# Shaping a nanobody for a bis(5'-nucleosyl)-tetraphosphatase

How does a binder cover a surface where charged and oily groups lie side by side? This largely helical site on the symmetrical bis(5'-nucleosyl)-tetraphosphatase from Actinomycetota mixes carboxylates, which are costly to strip of water, with nonpolar side chains that favor burial.

Target sequence: MEGLKRSSMDDVGFIKEKLKTRLTPRHFEHSLGTARTAADMAHAYGLDEEKAYLAGLLHDYAKSMSGAEQLAAAAKFGIEANPVEREAPYLLHSELGACMVKEELGIVDREILDAIAYHTIGSCSMTDFDKIIYIADMIEPGRAYPGLDRLRHMALEGLDEVFREAYAHSLAHLIRARKLIHPITVEVWNRLVAQEHGRLL

Starting nanobody (VHH): QVQLQESGGGLVQAGGSLRLSCVASGRTSRKFSMVWFRQAPGKERKFVAAIGKRTTYEAESVKGRFTISRDNAKNTVHLQMNSLKPEDTAVYYCHSNNIKENKSYWGKGTQVTVSS

Modelled complex:
């Protein structure tokens, strides 16, 4: 049986109740905000609104786990943590979330699973759907940090432009906060810069 | 072709209120996104508020004072502006972008002047 082949309204209700048991109230409200924002962006960009809502709702499924729990779960799913992920286990929650959503909720839609898996670090293989989830996570109405007005405006203008700016914003924050930078982040950023400059390597 | 028309601007004393409207006419989507921008003399055009199908945003500088809302039956978006300050003086524009068709629509603007 494929997991969410029932009525979408019944499935969403069940998923919300599951999320309330997994997430703090604050993380649950953020997930609702991300779901709504992702669906609005999907509408604007001609993508599947129901899938975007669901992916946004589920994106932080593994967020409330401790670092030790995230490392143990990575081992269970056969995910070998690299040195950066061992020092900053929260970087695993997106990939773990995809695995757990598949195992615990029976969701097998690769578009949804990939969007969850890529939402923290990104990937050089991100689709427009993946980018929408990444951006919605950063701009949903409950967020409050400097630079949001610009990102929220840009989200209504063009997807590649807002994704590049959102990614730059995240990287600048990591640098200012003296946080570890995942090796994939360098690859994604370099690709975005090359694309902006006419596809230089 | 979509046309946007702003209304509701004017002169008001600091602390006062105004309600701007943006009416969309022509061949429009019934569930369109709308953005309010403002431009003060000699300044760049700045984001004020946006409304989509499920979400609204107000810029940090106006949060708590301005509220964006929509009347879908009339294809109208409103900007309720309370506790107005002289710094809110600007030409206010409404904007809609149809990304699927790569088309951008702007109104002609409505002047808001807040006296001290």
């Amino acid at each position: 049986m494929e997991g969410l082949k029932r009525s979408s309204m019944d499935d969403v209700g069940f998923i919300k109740e599951k999320l309330k048991t997994r997430l703090t109230p604050r993380h649950f409200e953020h997930s609702l905000g991300t779901a709504r924002t992702a669906a609005d962006m999907a509408h604007a960009y001609g993508l599947d609104e129901e899938k975007a809502y669901l992916a946004g709702l589920l994106h932080d499924y593994a967020k409330s786990m401790s670092g030790a729990e995230q490392l143990a779960a990575a081992a269970k799913f056969g995910i070998e943590a690299n040195p950066v992920e061992r020092e900053a286990p929260y970087l695993l929650h997106s990939e773990l979330g995809a695995c757990m959503v598949k195992e615990e909720l029976g969701i097998v839609d690769r578009e949804i699973l990939d969007a969850i898996a890529y939402h923290t670090i990104g990937s050089c293989s991100m689709t427009d759907f993946d980018k929408i989830i990444y951006i919605a996570d950063m701009i949903e109405p409950g967020r409050a940090y400097p630079g949001l007005d610009r990102l929220r405006h840009m989200a209504l203008e063009g997807l590649d432009e807002v994704f590049r700016e959102a990614y730059a914003h995240s990287l600048a924050h990591l640098i200012r906060a003296r946080k570890l930078i995942h090796p994939i982040t360098v690859e994604v950023w370099n690709r975005l810069v090359a694309q902006e400059h006419g596809r230089l390597l | 072709q979509v046309q946007l028309q702003e209304s509701g601007g004017g002169l008001v004393q600091a602390g006062g209120s105004l309600r701007l409207s943006c009416v969309a006419s022509g061949r429009t989507s019934r569930k369109f996104s709308m953005v309010w921008f403002r431009q003060a003399p000699g300044k760049e055009r700045k984001f004020v508020a946006a409304i989509g199908k499920r979400t609204t945003y107000e810029a940090e500088s106006v949060k708590g004072r301005f509220t964006i809302s929509r009347d879908n039956a009339k294809n109208t978006v409103h900007l309720q502006m309370n506790s107005l300050k002289p710094e809110d003086t600007a030409v206010y524009y409404c904007h809609s972008n149809n990304i699927k068709e790569n088309k951008s629509y702007w109104g002609k603007g409505t002047q808001v002047t807040v006296s001290s």

All structures and outcomes here are computed predictions, and none has been checked by experiment. Numbering runs sequentially along each chain, without an antibody scheme. Mutations are always in the binder, and each variant is compared with its parent sequence, the best design up to that point.

## 1. T55I

Binder T55, in CDR2, rests against target R36 and P141 and hydrogen-bonds to target D40 through both backbone and side chain. What happens with isoleucine here?

Prediction: Binding is greatly reduced, and the variant cannot be placed reliably on the target. Either the added bulk or the missing hydroxyl could be responsible. T55 stays.

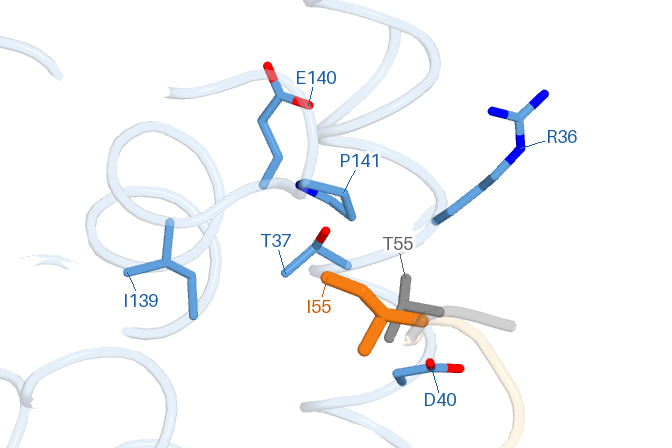
T55I overlaid on the parent's pose near target R36, D40 and P141, with the old side chain gray, the new one orange and target residues blue. Each close-up shows one of several predicted models, with close polar atoms joined by dashes; the text counts only contacts that most of the models share.

## 2. S33P

Binder S33, in CDR1, has no lasting contact with the target. Does proline make a difference?

Prediction: Binding is improved, and S33P joins the parent sequence. Proline makes no steady contact either, so contacts do not explain the gain. Its ring may hold the loop in a useful shape.

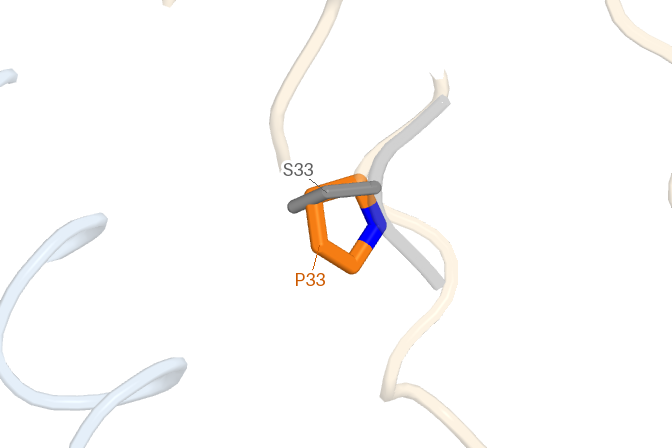
S33P, with no target residue near enough to draw.

## 3. R54Y/Y57F

In CDR2, R54 forms salt bridges with target D40 and E49 and touches target R36 and A39. Binder Y57 lies against target P141 and R152. How does R54Y/Y57F fare?

Prediction: Binding is essentially unchanged, and the pair is set aside. Y54 keeps the backbone hydrogen bond to target D40 and hydrogen-bonds to target E49, while F57 adds contact with target E140. The new contacts may offset the loss of the salt bridges and of the side-chain bond from binder T55 to target D40.

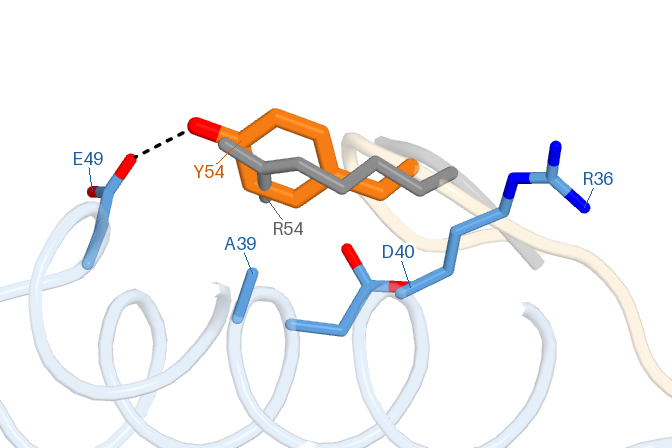
R54Y beside target R36, A39, D40 and E49.

## 4. G52L/K100Q

Binder G52, in CDR2, only grazes target D40, while K100, in CDR3, meets target Y45 and G46. What follows from leucine at 52 and glutamine at 100?

Prediction: The pair improves binding, and both mutations are carried forward. L52 reaches target D40, M41 and L156, and Q100 keeps the lysine's partners. Binder P33 now touches target A44 and binder Y57 hydrogen-bonds to the backbone of target I139, although binder K53 and R54 lose some contacts. Leucine plausibly fills a partly nonpolar gap, but neither mutation is tested alone.

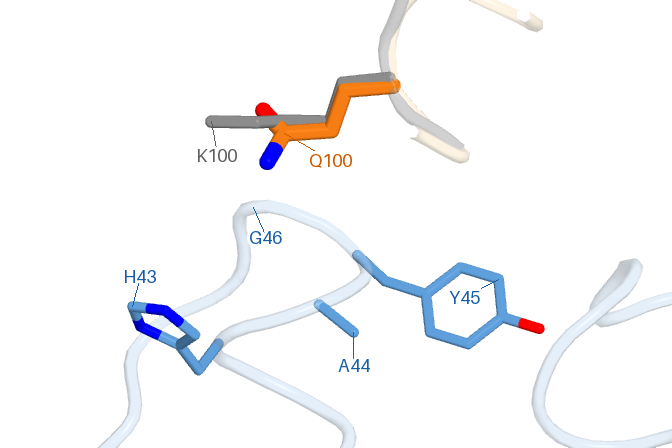
K100Q beside target H43, A44, Y45 and G46.

## 5. T55S

Binder T55 now sits against target D40 and P141, still hydrogen-bonded to the aspartate. What does removing its methyl group do?

Prediction: Binding is sharply reduced, so threonine remains. Serine preserves the hydrogen bonds but loses the packing, and contacts from binder L52 to target M41 and from binder Y57 to target I139 also disappear. A bond does form between binder H95 and target E157. The methyl group seems to help seat CDR2.

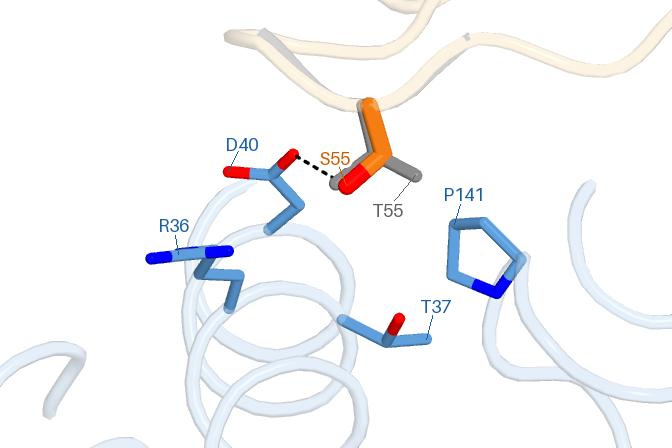
T55S beside target R36, T37, D40 and P141.

## 6. R54T

Binder R54 holds target D40 through a salt bridge and a backbone hydrogen bond. How does a short, neutral threonine compare?

Prediction: Binding stays about the same, and R54 is kept. T54 retains the backbone bond and replaces the salt bridge with a hydrogen bond, suggesting that positive charge is dispensable here.

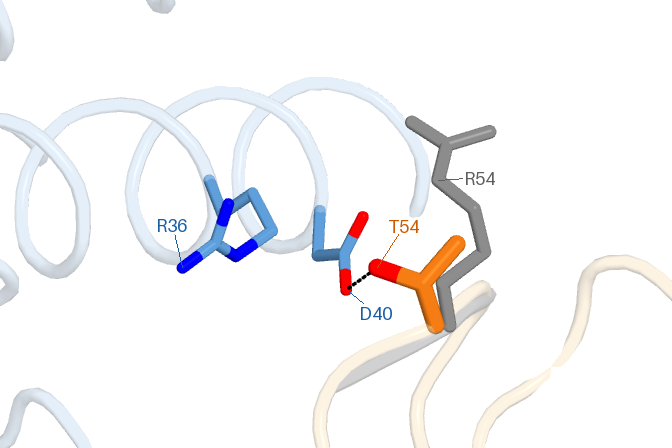
R54T beside target R36 and D40.

## 7. I99V

In CDR3, I99 nestles against target Y45 and L156. What if it is shortened to valine?

Prediction: There is no clear change in binding, and I99 stays. Valine keeps target Y45 and trades target L156 for E157. New hydrogen bonds, from binder H95 to target E157 and from binder Q100 to the backbone of target A44, may compensate.

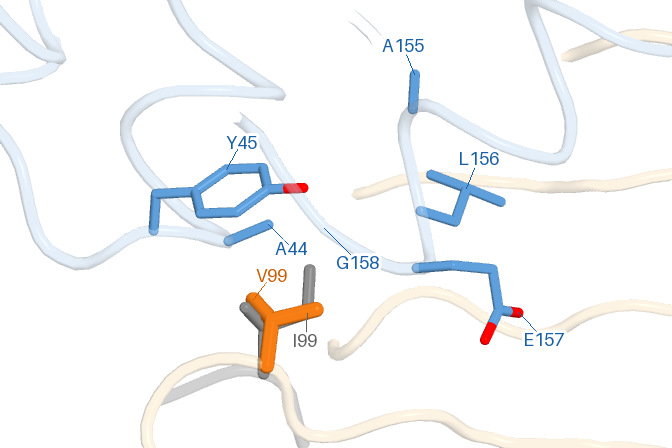
I99V near target Y45, L156 and E157.

## 8. Y57F

Binder Y57 contacts target I139, P141 and R152, with a hydrogen bond to the I139 backbone. What is the effect of phenylalanine on its own?

Prediction: Binding is improved, and Y57F enters the parent sequence. The ring keeps the same neighbors without the hydrogen bond, so perhaps that bond does not repay the cost of taking the hydroxyl out of water. The neutral result in variant 3 involves both R54Y and a different parent.

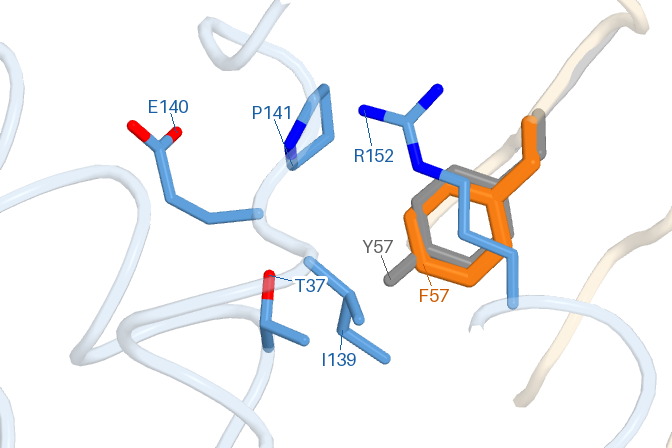
Y57F near target I139, E140, P141 and R152.

## 9. R30L/K31L

In CDR1, R30 makes no persistent contact and K31 just brushes target H43. What comes of changing both to leucine?

Prediction: Binding is effectively unchanged, and neither mutation is kept. L31 settles against target H43, L30 finds no partner, and binder F47 loses contact with target D149. Extra nonpolar surface at this edge appears to offer little.

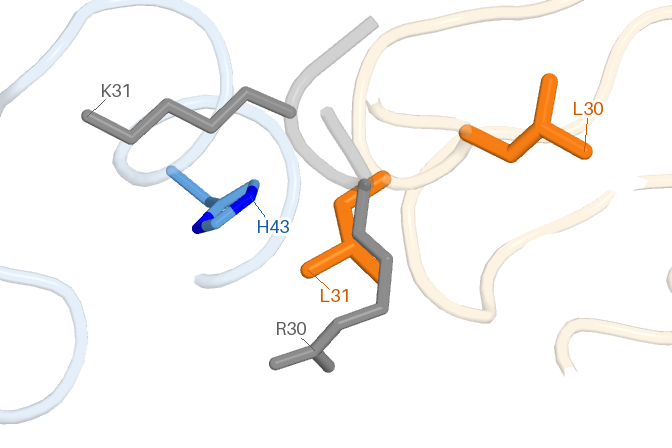
R30L/K31L with target H43.

## 10. T55V

Binder T55 packs against target D40 and P141 and offers its hydroxyl to D40. How does valine, similar in shape but nonpolar, behave?

Prediction: Valine leaves binding about unchanged, and T55 is retained. V55 loses the side-chain hydrogen bond, keeps the backbone bond and packing, and also touches target R36. Although the parents differ, the variants at 55 together suggest that shape matters more than the hydroxyl, with serine too small and isoleucine too large.

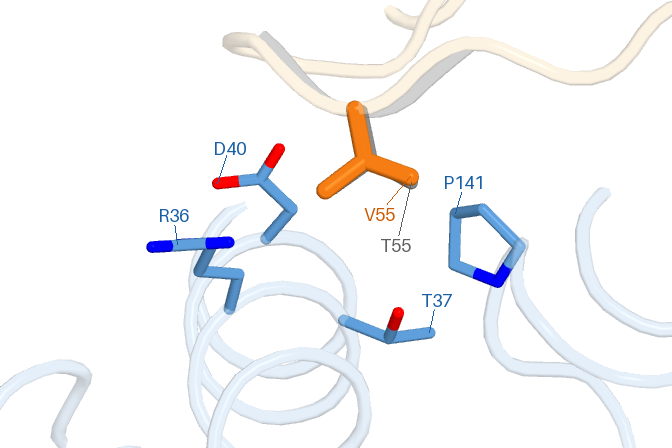
T55V beside target R36, T37, D40 and P141.

## 11. P33L

Binder P33 now lies against target A44 and L156. What does a larger, more flexible leucine do?

Prediction: Binding is reduced, so proline stays. L33 keeps target L156 and exchanges target A44 for H153. Some contacts appear elsewhere, but binder L52 loses target M41, binder T55 loses its packing with target D40, and binder E60 loses its backbone bond to target D149. Leucine may shift how the whole nanobody sits.

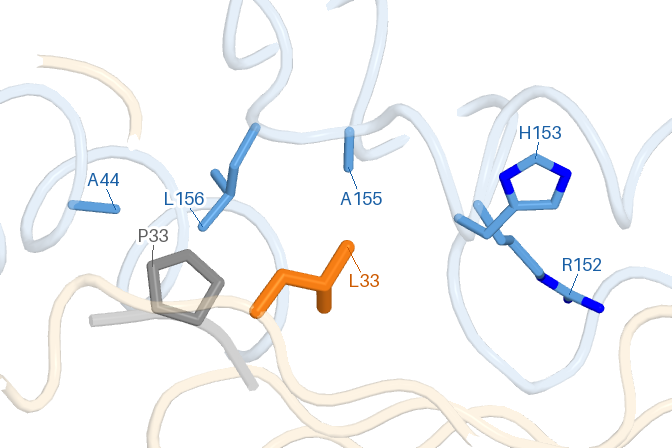
P33L near target A44, H153 and L156.

## 12. A59R

Binder A59, in CDR2, scarcely reaches target D149. What happens with arginine next to this carboxylate?

Prediction: Binding is much the same, and A59 remains. R59 leans on target D149 without forming a salt bridge, while binder F47 loses its contact there. One contact apparently replaces another.

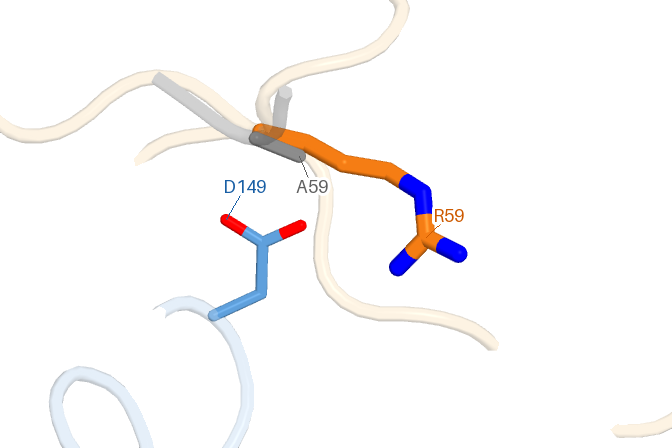
A59R beside target D149.

## 13. F57K

The ring of binder F57 sits among target I139, P141 and R152, with acidic residues nearby. How does lysine fare?

Prediction: A large reduction in binding results, with no dependable model of the complex. A flexible, charged chain probably cannot replace the ring's packing, and target R152 may repel it. F57 is kept.

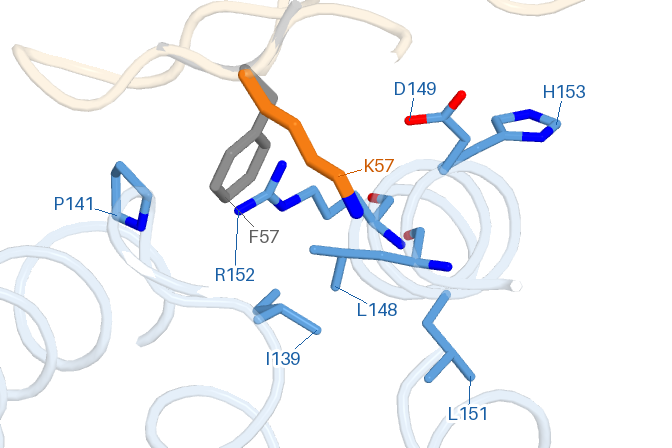
F57K overlaid on the parent's pose near target I139, P141, D149 and R152.

## 14. R30G

Binder R30 has no stable partner on the target. Does removing its side chain matter?

Prediction: Binding is practically unchanged, and the parent sequence stands. Glycine has no steady contact either, though binder Q100 gains a hydrogen bond to the backbone of target A44. Position 30 seems to contribute little.

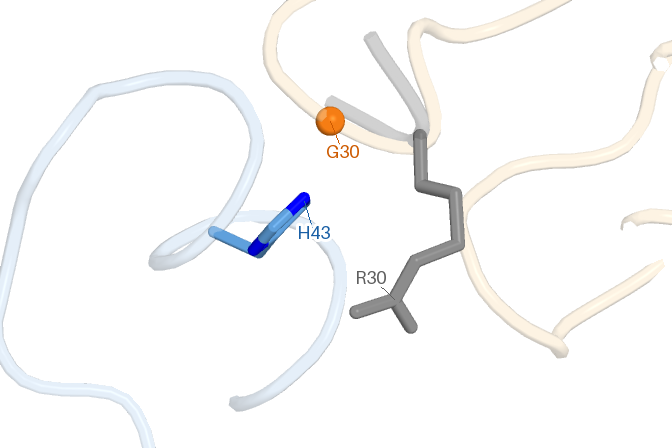
R30G with target H43.

## 15. R30H/F57D

Binder R30 remains unengaged, while binder F57 contacts target I139, P141 and R152. What do histidine at 30 and aspartate at 57 bring?

Prediction: Binding is greatly reduced, no reliable bound arrangement emerges, and the pair is dropped. The mutations are not separated, but F57D is the likelier cause, since position 30 tolerates other changes and lysine at 57 also fares badly.

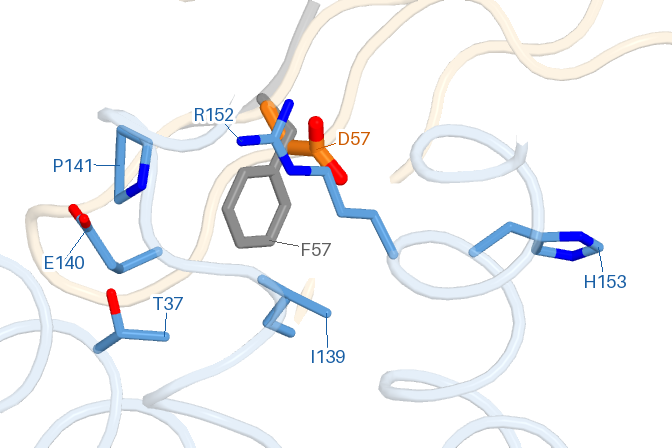
F57D overlaid on the parent's pose near target I139, E140, P141 and R152.

## The resulting design

The best design is variant 8, which carries S33P/G52L/Y57F/K100Q. Its predicted binding is greatly improved over the start, and its interface is modelled with confidence.

Final sequence: QVQLQESGGGLVQAGGSLRLSCVASGRTSRKFPMVWFRQAPGKERKFVAAILKRTTFEAESVKGRFTISRDNAKNTVHLQMNSLKPEDTAVYYCHSNNIQENKSYWGKGTQVTVSS

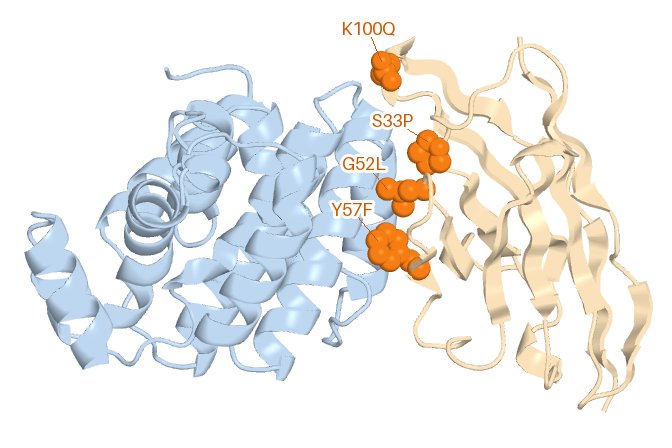
The final complex, with the target pale blue, the binder pale orange and side chains that differ from the start as orange spheres.

## What this target wants

The predictions favor a closely fitted CDR2. Binder position 55 prefers a small branched side chain, threonine or valine, against target D40 and P141. Position 57 prefers an aromatic ring, with phenylalanine best among those tried, beside target I139, P141 and R152. Position 54 tolerates varied side chains while its backbone bonds to target D40. Leucine at 52, reaching target M41 and L156, is favored together with glutamine at 100, and proline is preferred at 33.

Around this center, binder F37 and F47 meet target H153, binder I99 covers target Y45 and L156, and binder K53 pairs with target E49. Binder E60 and N97 add hydrogen bonds. Of these supporting positions, only 99 is varied, and it also accepts valine.

The predictions argue against charge at 57, shrinking or enlarging 55, and leucine at 33. They show no advantage in leucines at 30 and 31 or arginine at 59. Despite the site's many carboxylates, they reward close fit more than added positive charge.